The target is a DUF5333 domain-containing protein from Rhodobacterales.

Target sequence: MFRLTQIALALSLTVTAGMAQALPPLGDNPRVRAEFLSAAVGDEIRKNCPTISARFFRVMARAKELEDYALSLGYTKDDITRMRKDPANKAELKRLRDTYLAQNGVTPGDAESYCRLGLAEIEKNSLTGWLLRAN

Starting binder sequence: NEKKIIVLILLAILKEMAKNFNNDDDSEFGDYFDLADIFEEIKEILKEYLSEDEVEEILDAME

Modelled complex:
């Protein structure tokens, strides 16, 4: 009688404790996804439009703020590094970036199409546009 | 004047980092997190000589 009761209590406690501790993949976080997409789009614009440059100090401040956000949720710096270096996450980001560019009138190899998008993003003060400056 | 020289050197380093960032077509976006750590360390040193508001105004004016 005593041994069966002790086993049942131990099993109950172990099952409950084991279910509470996993954080979801950081790459699925909506803010992380939106901020990486905005930065990836902005980076492609500055690389392909000679009259637009990145606001480096804003990019740095934004990267730090996003890191602090992930840390505040309980992720580690190693979790962040693994998320951004994961080949599947990198491929998904490039796909989302290229989709956004195409949907907004960008033609690969056409610098003016990148410049038009960059100026539109700056004018509406999107997160992408906030990271850019027209020269 | 030694403090002024230190500030000018640090600002020149930051300006060179910004220039190199805009000229780098080969980096991956994720590499910027390590660069952000270096940037924050330099900013903290600048705050030993300038107020936080002065640092932010100067950085914004440099871009």
């Amino acid at each position: 009688m005593f041994r069966l009761t002790q086993i049942a209590l131990a099993l109950s406690l172990t099952v409950t404790a084991g279910m509470a501790q996993a954080l979801p993949p950081l790459g699925d976080n909506p803010r992380v996804r939106a901020e990486f997409l905005s930065a990836a789009v902005g980076d492609e614009i500055r690389k392909n439009c000679p009259t637009i440059s990145a606001r480096f100090f804003r990019v740095m401040a934004r990267a730090k703020e996003l890191e602090d956000y992930a840390l505040s949720l309980g992720y580690t710096k190693d979790d962040i590094t693994r998320m951004r270096k994961d080949p599947a996450n990198k491929a998904e980001l490039k796909r989302l970036r290229d989709t956004y560019l195409a949907q907004n009138g960008v033609t690969p190899g056409d610098a003016e199409s990148y410049c038009r998008l960059g100026l539109a993003e700056i004018e509406k003060n999107s997160l992408t546009g906030w990271l850019l400056r027209a020269n | 004047n030694e403090k002024k020289i230190i500030v000018l050197i640090l600002l020149a380093i930051l300006k060179e980092m910004a220039k190199n960032f805009n000229n780098d077509d080969d980096s991956e976006f994720g590499d910027y997190f390590d660069l952000a750590d270096i940037f924050e360390e330099i900013k903290e040193i600048l705050k030993e000589y300038l107020s936080e508001d002065e640092v932010e105004e100067i950085l914004d004016a440099m871009e």

Nothing here is measured experimentally; all structures and effects on binding are computational predictions.

## Step 1: Positions 14 and 36

Leu14→Ala + Ala36→Tyr outperforms the starting binder in silico. In the binder's second helix, Ala36 only grazes the target's Met60 and Ala63. Tyrosine reaches further, resting against both of these, Lys64 and Glu67, and hydrogen bonding to Glu67. A ring with a polar tip plausibly suits this partly hydrophobic, partly charged surface. In the first helix, Ala14 keeps the leucine's contact with the target's Phe57. Neither change is tested alone, and both enter the working design.

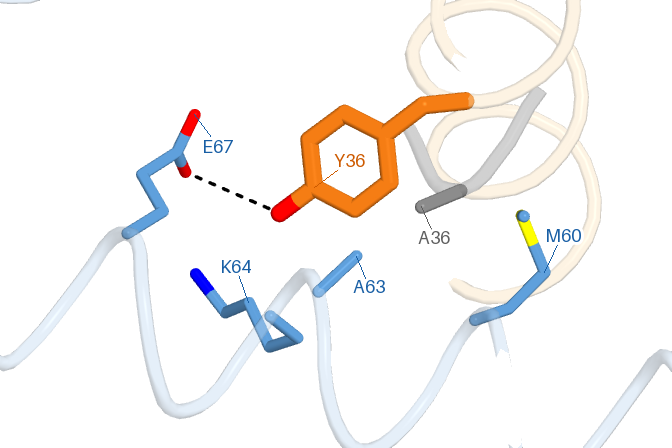
Ala36→Tyr beside target Met60, Ala63, Lys64 and Glu67, with the old side chain gray, the new one orange and target residues blue. Here and below, any dashes link polar atoms that lie close in one sampled model; the text follows the consensus of the predictions, so the two can differ.

## Step 2: Positions 22 and 34

With Asn22→Val + Asp34→Gln, the binder ranks far lower, and no reliable complex is predicted. Asn22, at the end of the first helix, lies against the target's Ser53 and Ala54 and hydrogen bonds to the Ala54 backbone. Valine has no polar group to replace the amide. Since Asp34 hardly reaches the target's Arg84, position 22 is the likelier cause. The working design stands.

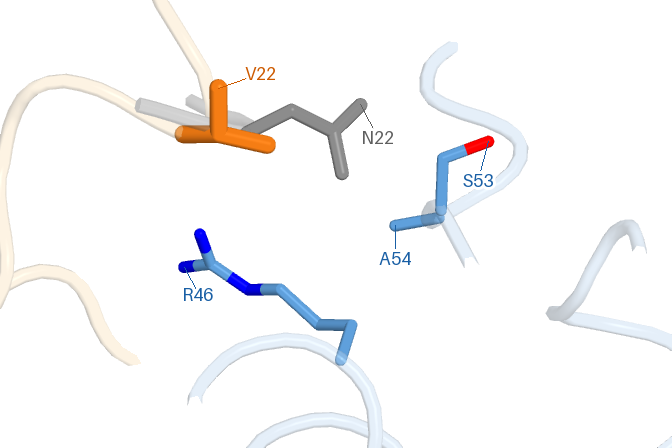
Asn22→Val with target Arg46, Ser53 and Ala54.

## Step 3: Positions 28 and 60

Glu28→Ile + Asp60→Asn underperforms the working design and is dropped. Glu28, in the loop between the first two helices, forms salt bridges with the target's Lys90 and Lys94, while Asp60 in the third helix pairs with its Arg58. The neutral replacements lose these bonds and merely brush target Asp43 and Phe57, respectively. The binder's Asp25 also parts from target Arg46. Weaker charge complementarity is a reasonable explanation.

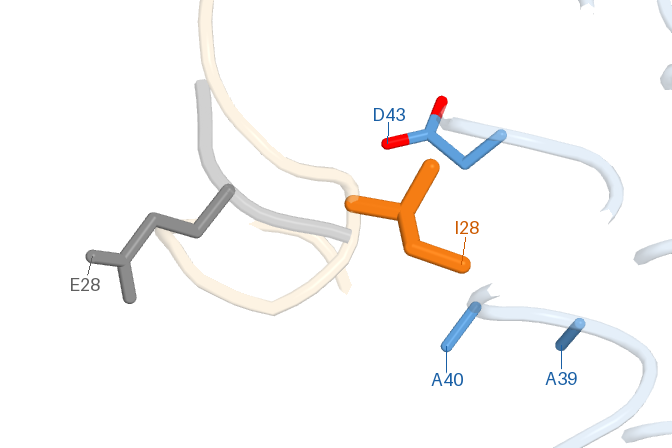
Ile28 and Glu28 near target Ala39, Ala40 and Asp43, with the old binder superimposed on the new pose.

## Step 4: Positions 24 and 63

Asp24→Asn + Glu63→Asp leaves the ranking essentially unchanged. Position 24, in the loop, bonds to the target's Arg46 through its own backbone, which asparagine does equally well. At the binder's C-terminus, the shorter Asp63 retains hydrogen bonds to the backbone of target Phe56 and Phe57 and adds one to that of Arg58. Asp25 loses its salt bridge to target Arg46, which therefore seems dispensable here. Neither change is adopted.

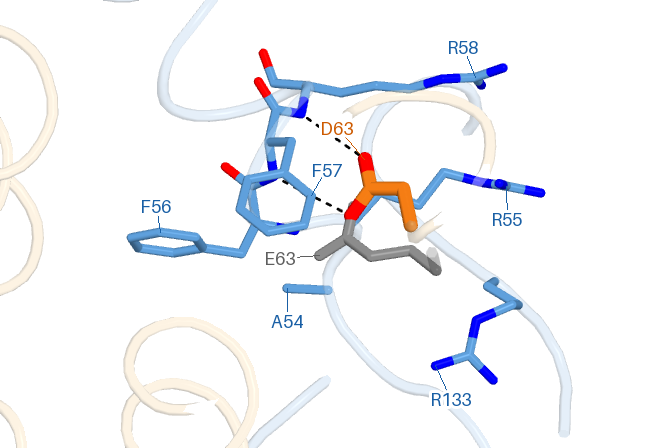
Glu63→Asp beside target residues Ala54 to Arg58 and Arg133.

## Step 5: Positions 22, 28, 29 and 32

The ranking falls sharply for Asn22→Asp + Glu28→Ile + Phe29→Gly + Tyr32→Leu, which cannot be placed reliably on the target. Glycine removes the loop's Phe29 ring from the target's Phe36, Ala39, Ala40 and Asp43, and leucine replaces a tyrosine that rests on its Met60. Asp22 lacks asparagine's side-chain hydrogen bond donor, and Ile28 cannot pair with lysines. Any of these losses could contribute, and the set is discarded.

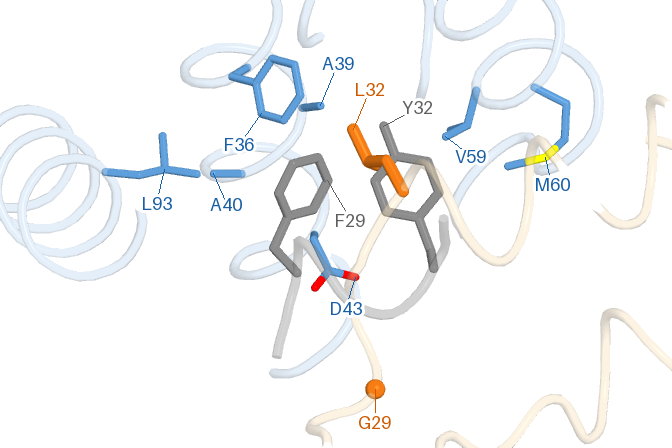
Tyr32→Leu + Phe29→Gly, superimposed on the earlier pose, near target Phe36, Ala39, Ala40, Asp43 and Met60.

## Step 6: Positions 33 and 34

Phe33→Trp + Asp34→Pro ranks about level with the working design, which is retained. Tryptophan keeps the phenylalanine's contacts with the target's Ala63 and Arg84 and trades target Phe36 for Ile80, so the larger ring apparently brings little net gain. Pro34 stays as marginal to the interface as the aspartate. Proline is often tolerated in the first turn of a helix, which may explain its acceptance here.

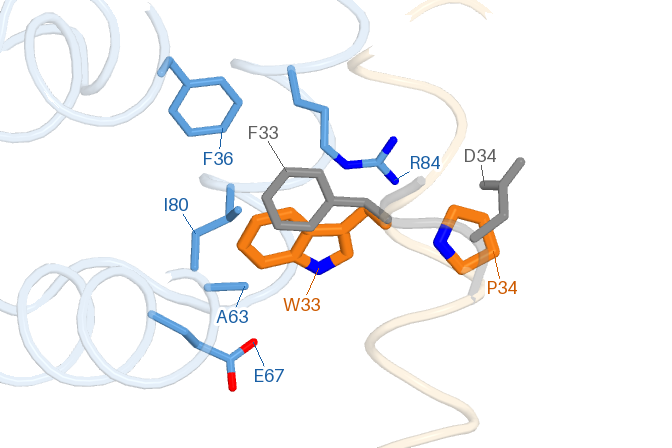
Phe33→Trp + Asp34→Pro with target Phe36, Ala63, Glu67, Ile80 and Arg84.

## Step 7: Positions 21, 25, 40 and 60

Phe21→Ala + Asp25→Tyr + Glu40→Ile + Asp60→Arg underperforms by a wide margin, giving no dependable binding mode. Alanine strips away the first-helix ring that covers the target's Ala54 and Phe56. Tyr25 gives up the charge that pairs with target Arg46, and Arg60 puts a positive charge where the target presents Arg58. Glu40 has only a slight contact, with target Lys64. Lost packing and charge repulsion are both plausible causes, and nothing is kept.

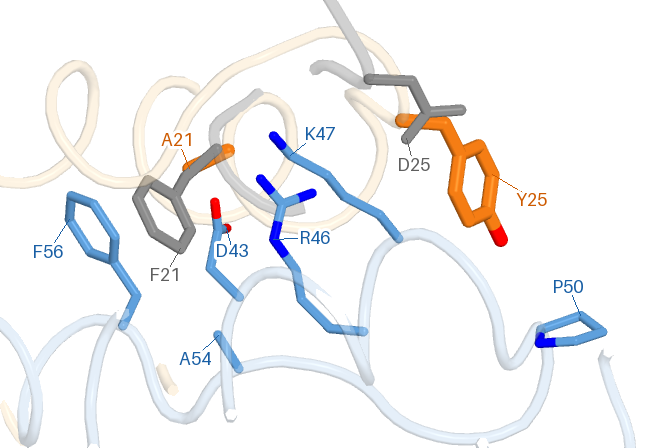
Phe21→Ala + Asp25→Tyr with target Asp43, Arg46, Lys47, Ala54 and Phe56.

## Step 8: Positions 29 and 32

Phe29→Gly + Tyr32→Leu, now without the other changes of step 5, also ranks far lower and is set aside. Gly29 leaves the surface around the target's Phe36, and the binder settles in a different position. Leu32 moves from target Met60 to a patch including Ala39, Asp43 and Val59, while the binder's Ala14, Met17 and Ala18 lose contacts with target Phe56 or Phe57. This suggests that one or both original rings hold the whole binder in register.

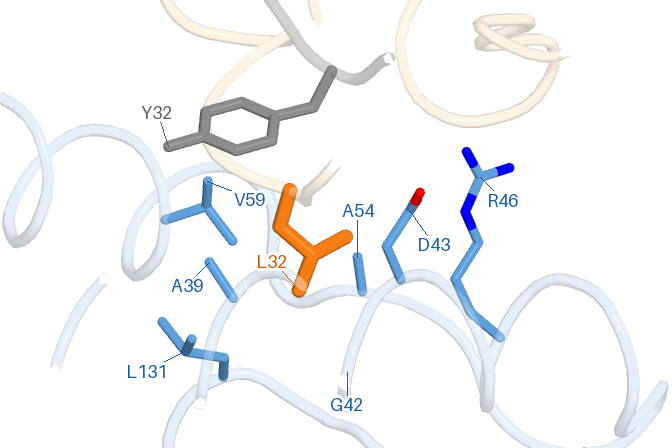
Tyr32→Leu near target Ala39, Gly42, Asp43, Ala54 and Val59, with the old binder superimposed on the new pose.

## Step 9: Positions 25, 28, 33 and 55

A large drop in rank follows Asp25→Gly + Glu28→Ile + Phe33→Gln + Val55→Ile, so the working design stays. The loop loses its salt bridges to the target's Arg46, Lys90 and Lys94. Backbone hydrogen bonds from the binder's Asn22, Asp24 and Ser27 to target Arg46 or Lys47 also disappear. Ile28 finds new packing around target Ala39, and Gln33 exchanges aromatic packing for a hydrogen bond to target Arg84. Position 55 stays off the interface. The unravelling of the loop's polar network is the most likely explanation.

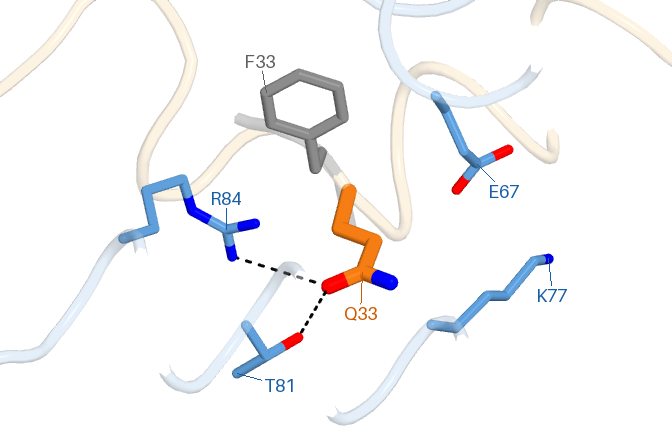
Phe33→Gln near target Glu67, Lys77, Thr81 and Arg84, with the old binder superimposed on the new pose.

## Step 10: Positions 22, 24, 59 and 63

Asn22→Gln + Asp24→Glu + Leu59→Val + Glu63→Asp ranks much lower, although every change is conservative. Gln22 and Glu24 preserve the hydrogen bonds at their positions, Val59 in the third helix still touches the target's Phe57, and Asp63 behaves as in step 4. Elsewhere, Asp25 and Asp60 lose their salt bridges, and the binder's Phe39 leaves target Phe56. These losses do not clearly account for so large a fall. The variant is dropped.

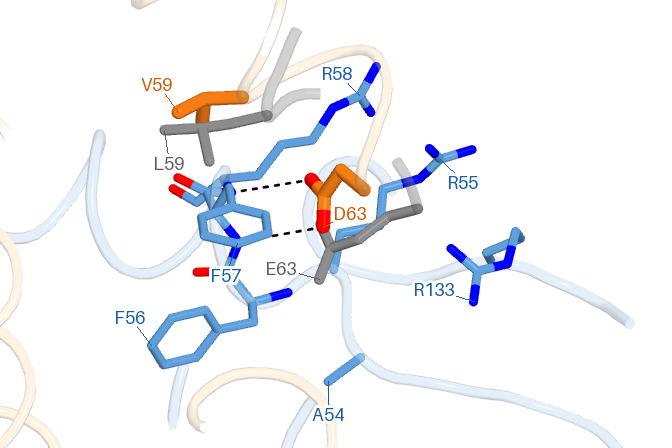
Glu63→Asp + Leu59→Val beside target residues Ala54 to Arg58 and Arg133.

## Step 11: Positions 23, 28, 31 and 59

Asn23→Ile + Glu28→Gln + Asp31→Glu + Leu59→Met heavily underperforms, and its placement on the target is uncertain. Asn23 and Asp31 lie at the fringe of the interface, and methionine keeps position 59, beside the target's Phe57, hydrophobic. Gln28 resembles glutamate in shape but lacks the charge that attracts target Lys90 and Lys94. That loss echoes step 3, though it is not isolated here. None of the changes is carried forward.

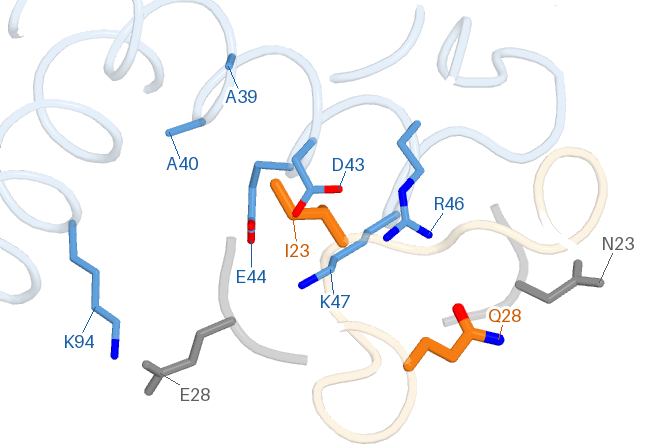
Asn23→Ile + Glu28→Gln, superimposed on the earlier pose, near target Asp43, Arg46, Lys47 and Lys94.

## Step 12: Positions 28 and 63

For Glu28→Tyr + Glu63→Leu, the rank is far lower and no credible complex emerges. Tyr28 cannot form the salt bridges to the target's Lys90 and Lys94. Leu63 has no carboxylate to accept hydrogen bonds from the backbone of target Phe56 and Phe57. Extra hydrophobic bulk seems a poor substitute for charge in at least one of these places, and the working design keeps both glutamates.

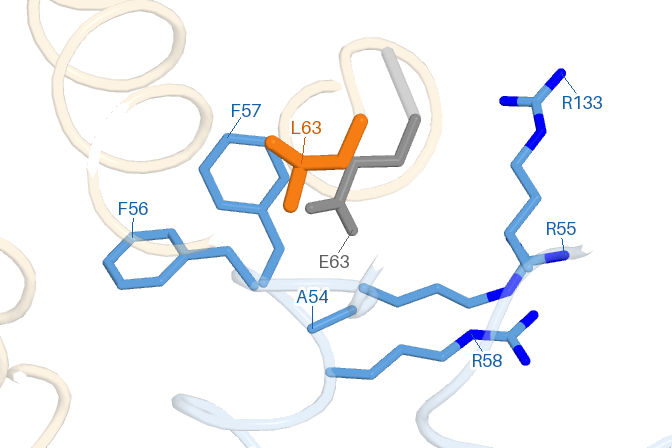
Glu63→Leu, superimposed on the earlier pose, beside target residues Ala54 to Arg58 and Arg133.

## Step 13: Positions 14, 18, 30 and 56

Ala14→Gly + Ala18→Val + Gly30→Met + Glu56→Asp ranks well below the working design, a large loss, and is discarded. Gly14 and Val18 both lose contact with the target's Phe57, and both residues favor helices less than alanine does. Met30 gains packing against target Phe36, Arg84 and Leu93, but the neighboring Phe29 leaves Phe36 and Glu28 leaves target Lys90. The new side chain may simply displace useful loop contacts. The binder's position 56 is peripheral throughout.

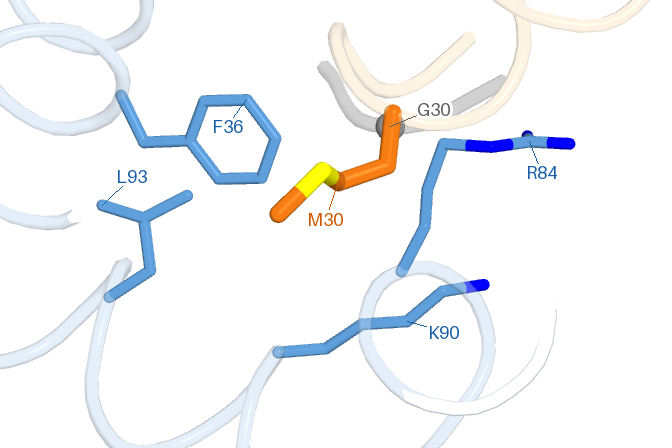
Gly30→Met with target Phe36, Arg84, Lys90 and Leu93.

## Step 14: Positions 18, 33, 59 and 63

Ala18→Lys + Phe33→Gln + Leu59→Phe + Glu63→Asp ranks higher and becomes the working design. Lys18 keeps the contacts with the target's Phe56 and Phe57, presumably through its long aliphatic stem, and Phe59 brings an aromatic ring against Phe57. Gln33 gives up target Phe36 and Ala63 but hydrogen bonds to Arg84. Asp63 again adds a bond to the target's Arg58 backbone, and the binder's Glu40 now rests on target Lys64. No single change can be credited, but the presence of Gln33 and Asp63 suggests that their companions caused the falls in steps 9 and 10.

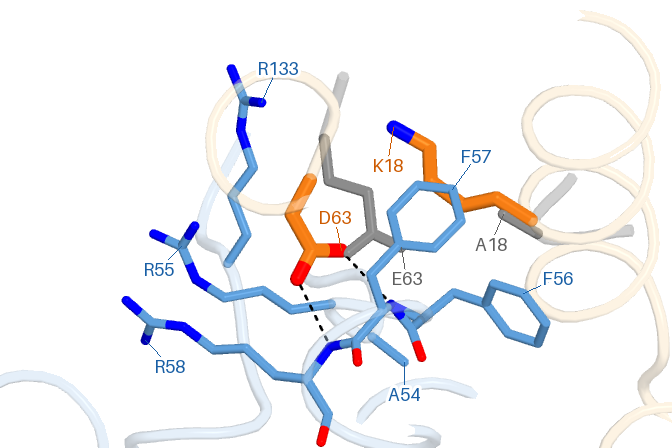
Glu63→Asp + Ala18→Lys beside target residues Ala54 to Arg58 and Arg133.

## Step 15: Positions 36 and 63

Tyr36→Phe + Asp63→Gln underperforms severely, with no trustworthy docking, and is not kept. The binder's position 36 retains a ring but loses the hydroxyl that bonds to the target's Glu67. Gln63 replaces the carboxylate facing the backbone of target Phe56 to Arg58 with a neutral amide. The starting binder docks without a hydroxyl at 36, and step 12 also removes the acid at 63, so that charge is the stronger suspect.

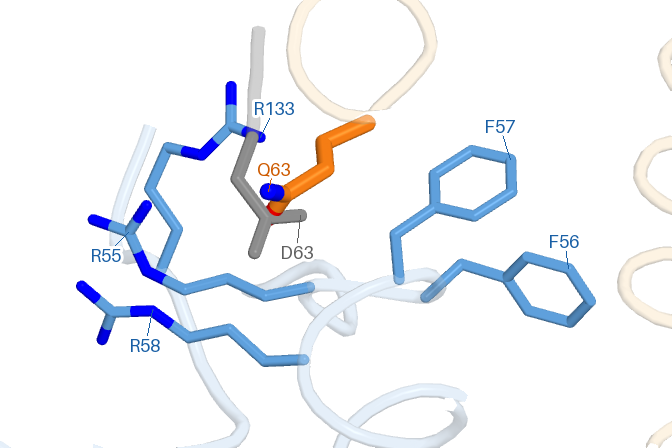
Asp63→Gln beside target residues Arg55 to Arg58 and Arg133.

## Step 16: Positions 14, 24, 29 and 59

With Ala14→Ser + Asp24→Asn + Phe29→Tyr + Phe59→Glu, the binder ranks far lower and shifts on the target. Ser14 scarcely reaches the target's Phe57, Lys18 leaves it, and Glu59 sets a charge against its ring. Tyr29 keeps target Phe36 and Ala39 but exchanges Ala40, Asp43 and Leu93 for Val59. Asn24 retains its backbone bond, as in step 4. Added polarity at the hydrophobic contacts probably explains the decline, and the working design stands.

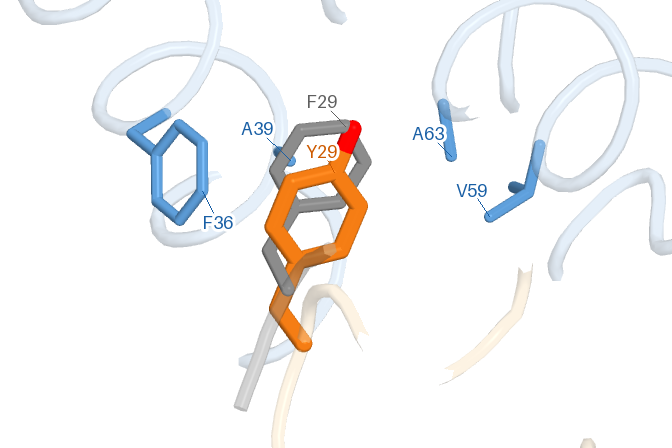
Phe29→Tyr near target Phe36, Ala39, Val59 and Ala63, with the old binder superimposed on the new pose.

## Step 17: Positions 17 and 30

Met17→Leu + Gly30→Glu underperforms greatly and is dropped. The branched Leu17 fails to keep methionine's contact with the target's Phe56. Glu30 lies against target Arg84 without forming a salt bridge. The binder moves, separating Ala14 from target Phe57 and Phe21 from target Ala54 and Arg46. As in step 13, the loop may need glycine's flexibility, though both variants also alter the first helix.

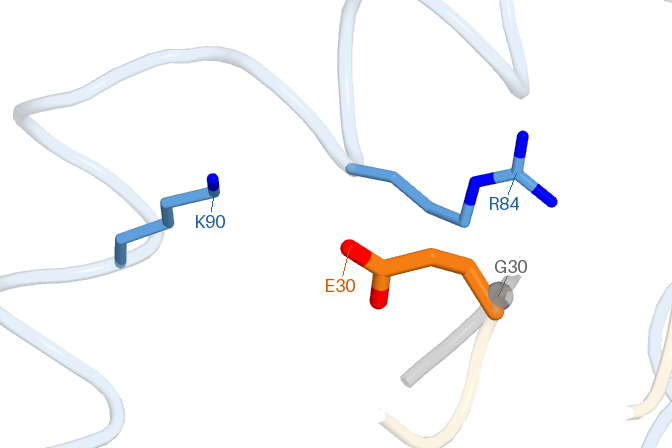
Gly30→Glu near target Arg84 and Lys90, with the old binder superimposed on the new pose.

## The final design and the target's preferences

The best design is that of step 14, carrying Leu14→Ala + Ala18→Lys + Phe33→Gln + Ala36→Tyr + Leu59→Phe + Glu63→Asp. It ranks far higher than the starting binder, and its interface is predicted with confidence.

Final binder sequence: NEKKIIVLILLAIAKEMKKNFNNDDDSEFGDYQDLYDIFEEIKEILKEYLSEDEVEEIFDAMD

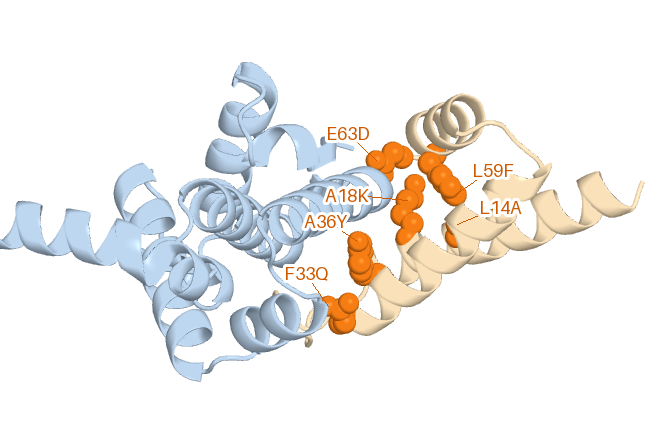
The final complex, with the target pale blue, the binder pale orange and side chains that differ from the start as orange spheres.

Because every step combines changes, preferences at single positions remain inferences. The predictions favor enclosing the target's Phe56 and Phe57 in nonpolar surface, supplied by the binder's Ala14, Met17, Phe21, Leu35, Phe39, Phe59, Met62 and the stem of Lys18. They also favor Phe29 against the patch around target Phe36, and Tyr36 spanning target Met60 to Glu67. Position 33 is more permissive, accommodating an aromatic ring or glutamine.

Around this core, the favored binder is polar and acidic. Asn22 bonds to the target's Ala54 backbone, Glu28 pairs with its Lys90 and Lys94, and Asp60 with its Arg58. Aspartate or glutamate at 63 meets the target backbone at Phe56 and Phe57. The predictions argue against neutralizing these acids, replacing Asn22, removing the rings at 21 or 29, adding a side chain at Gly30, or making positions 14 and 59 polar.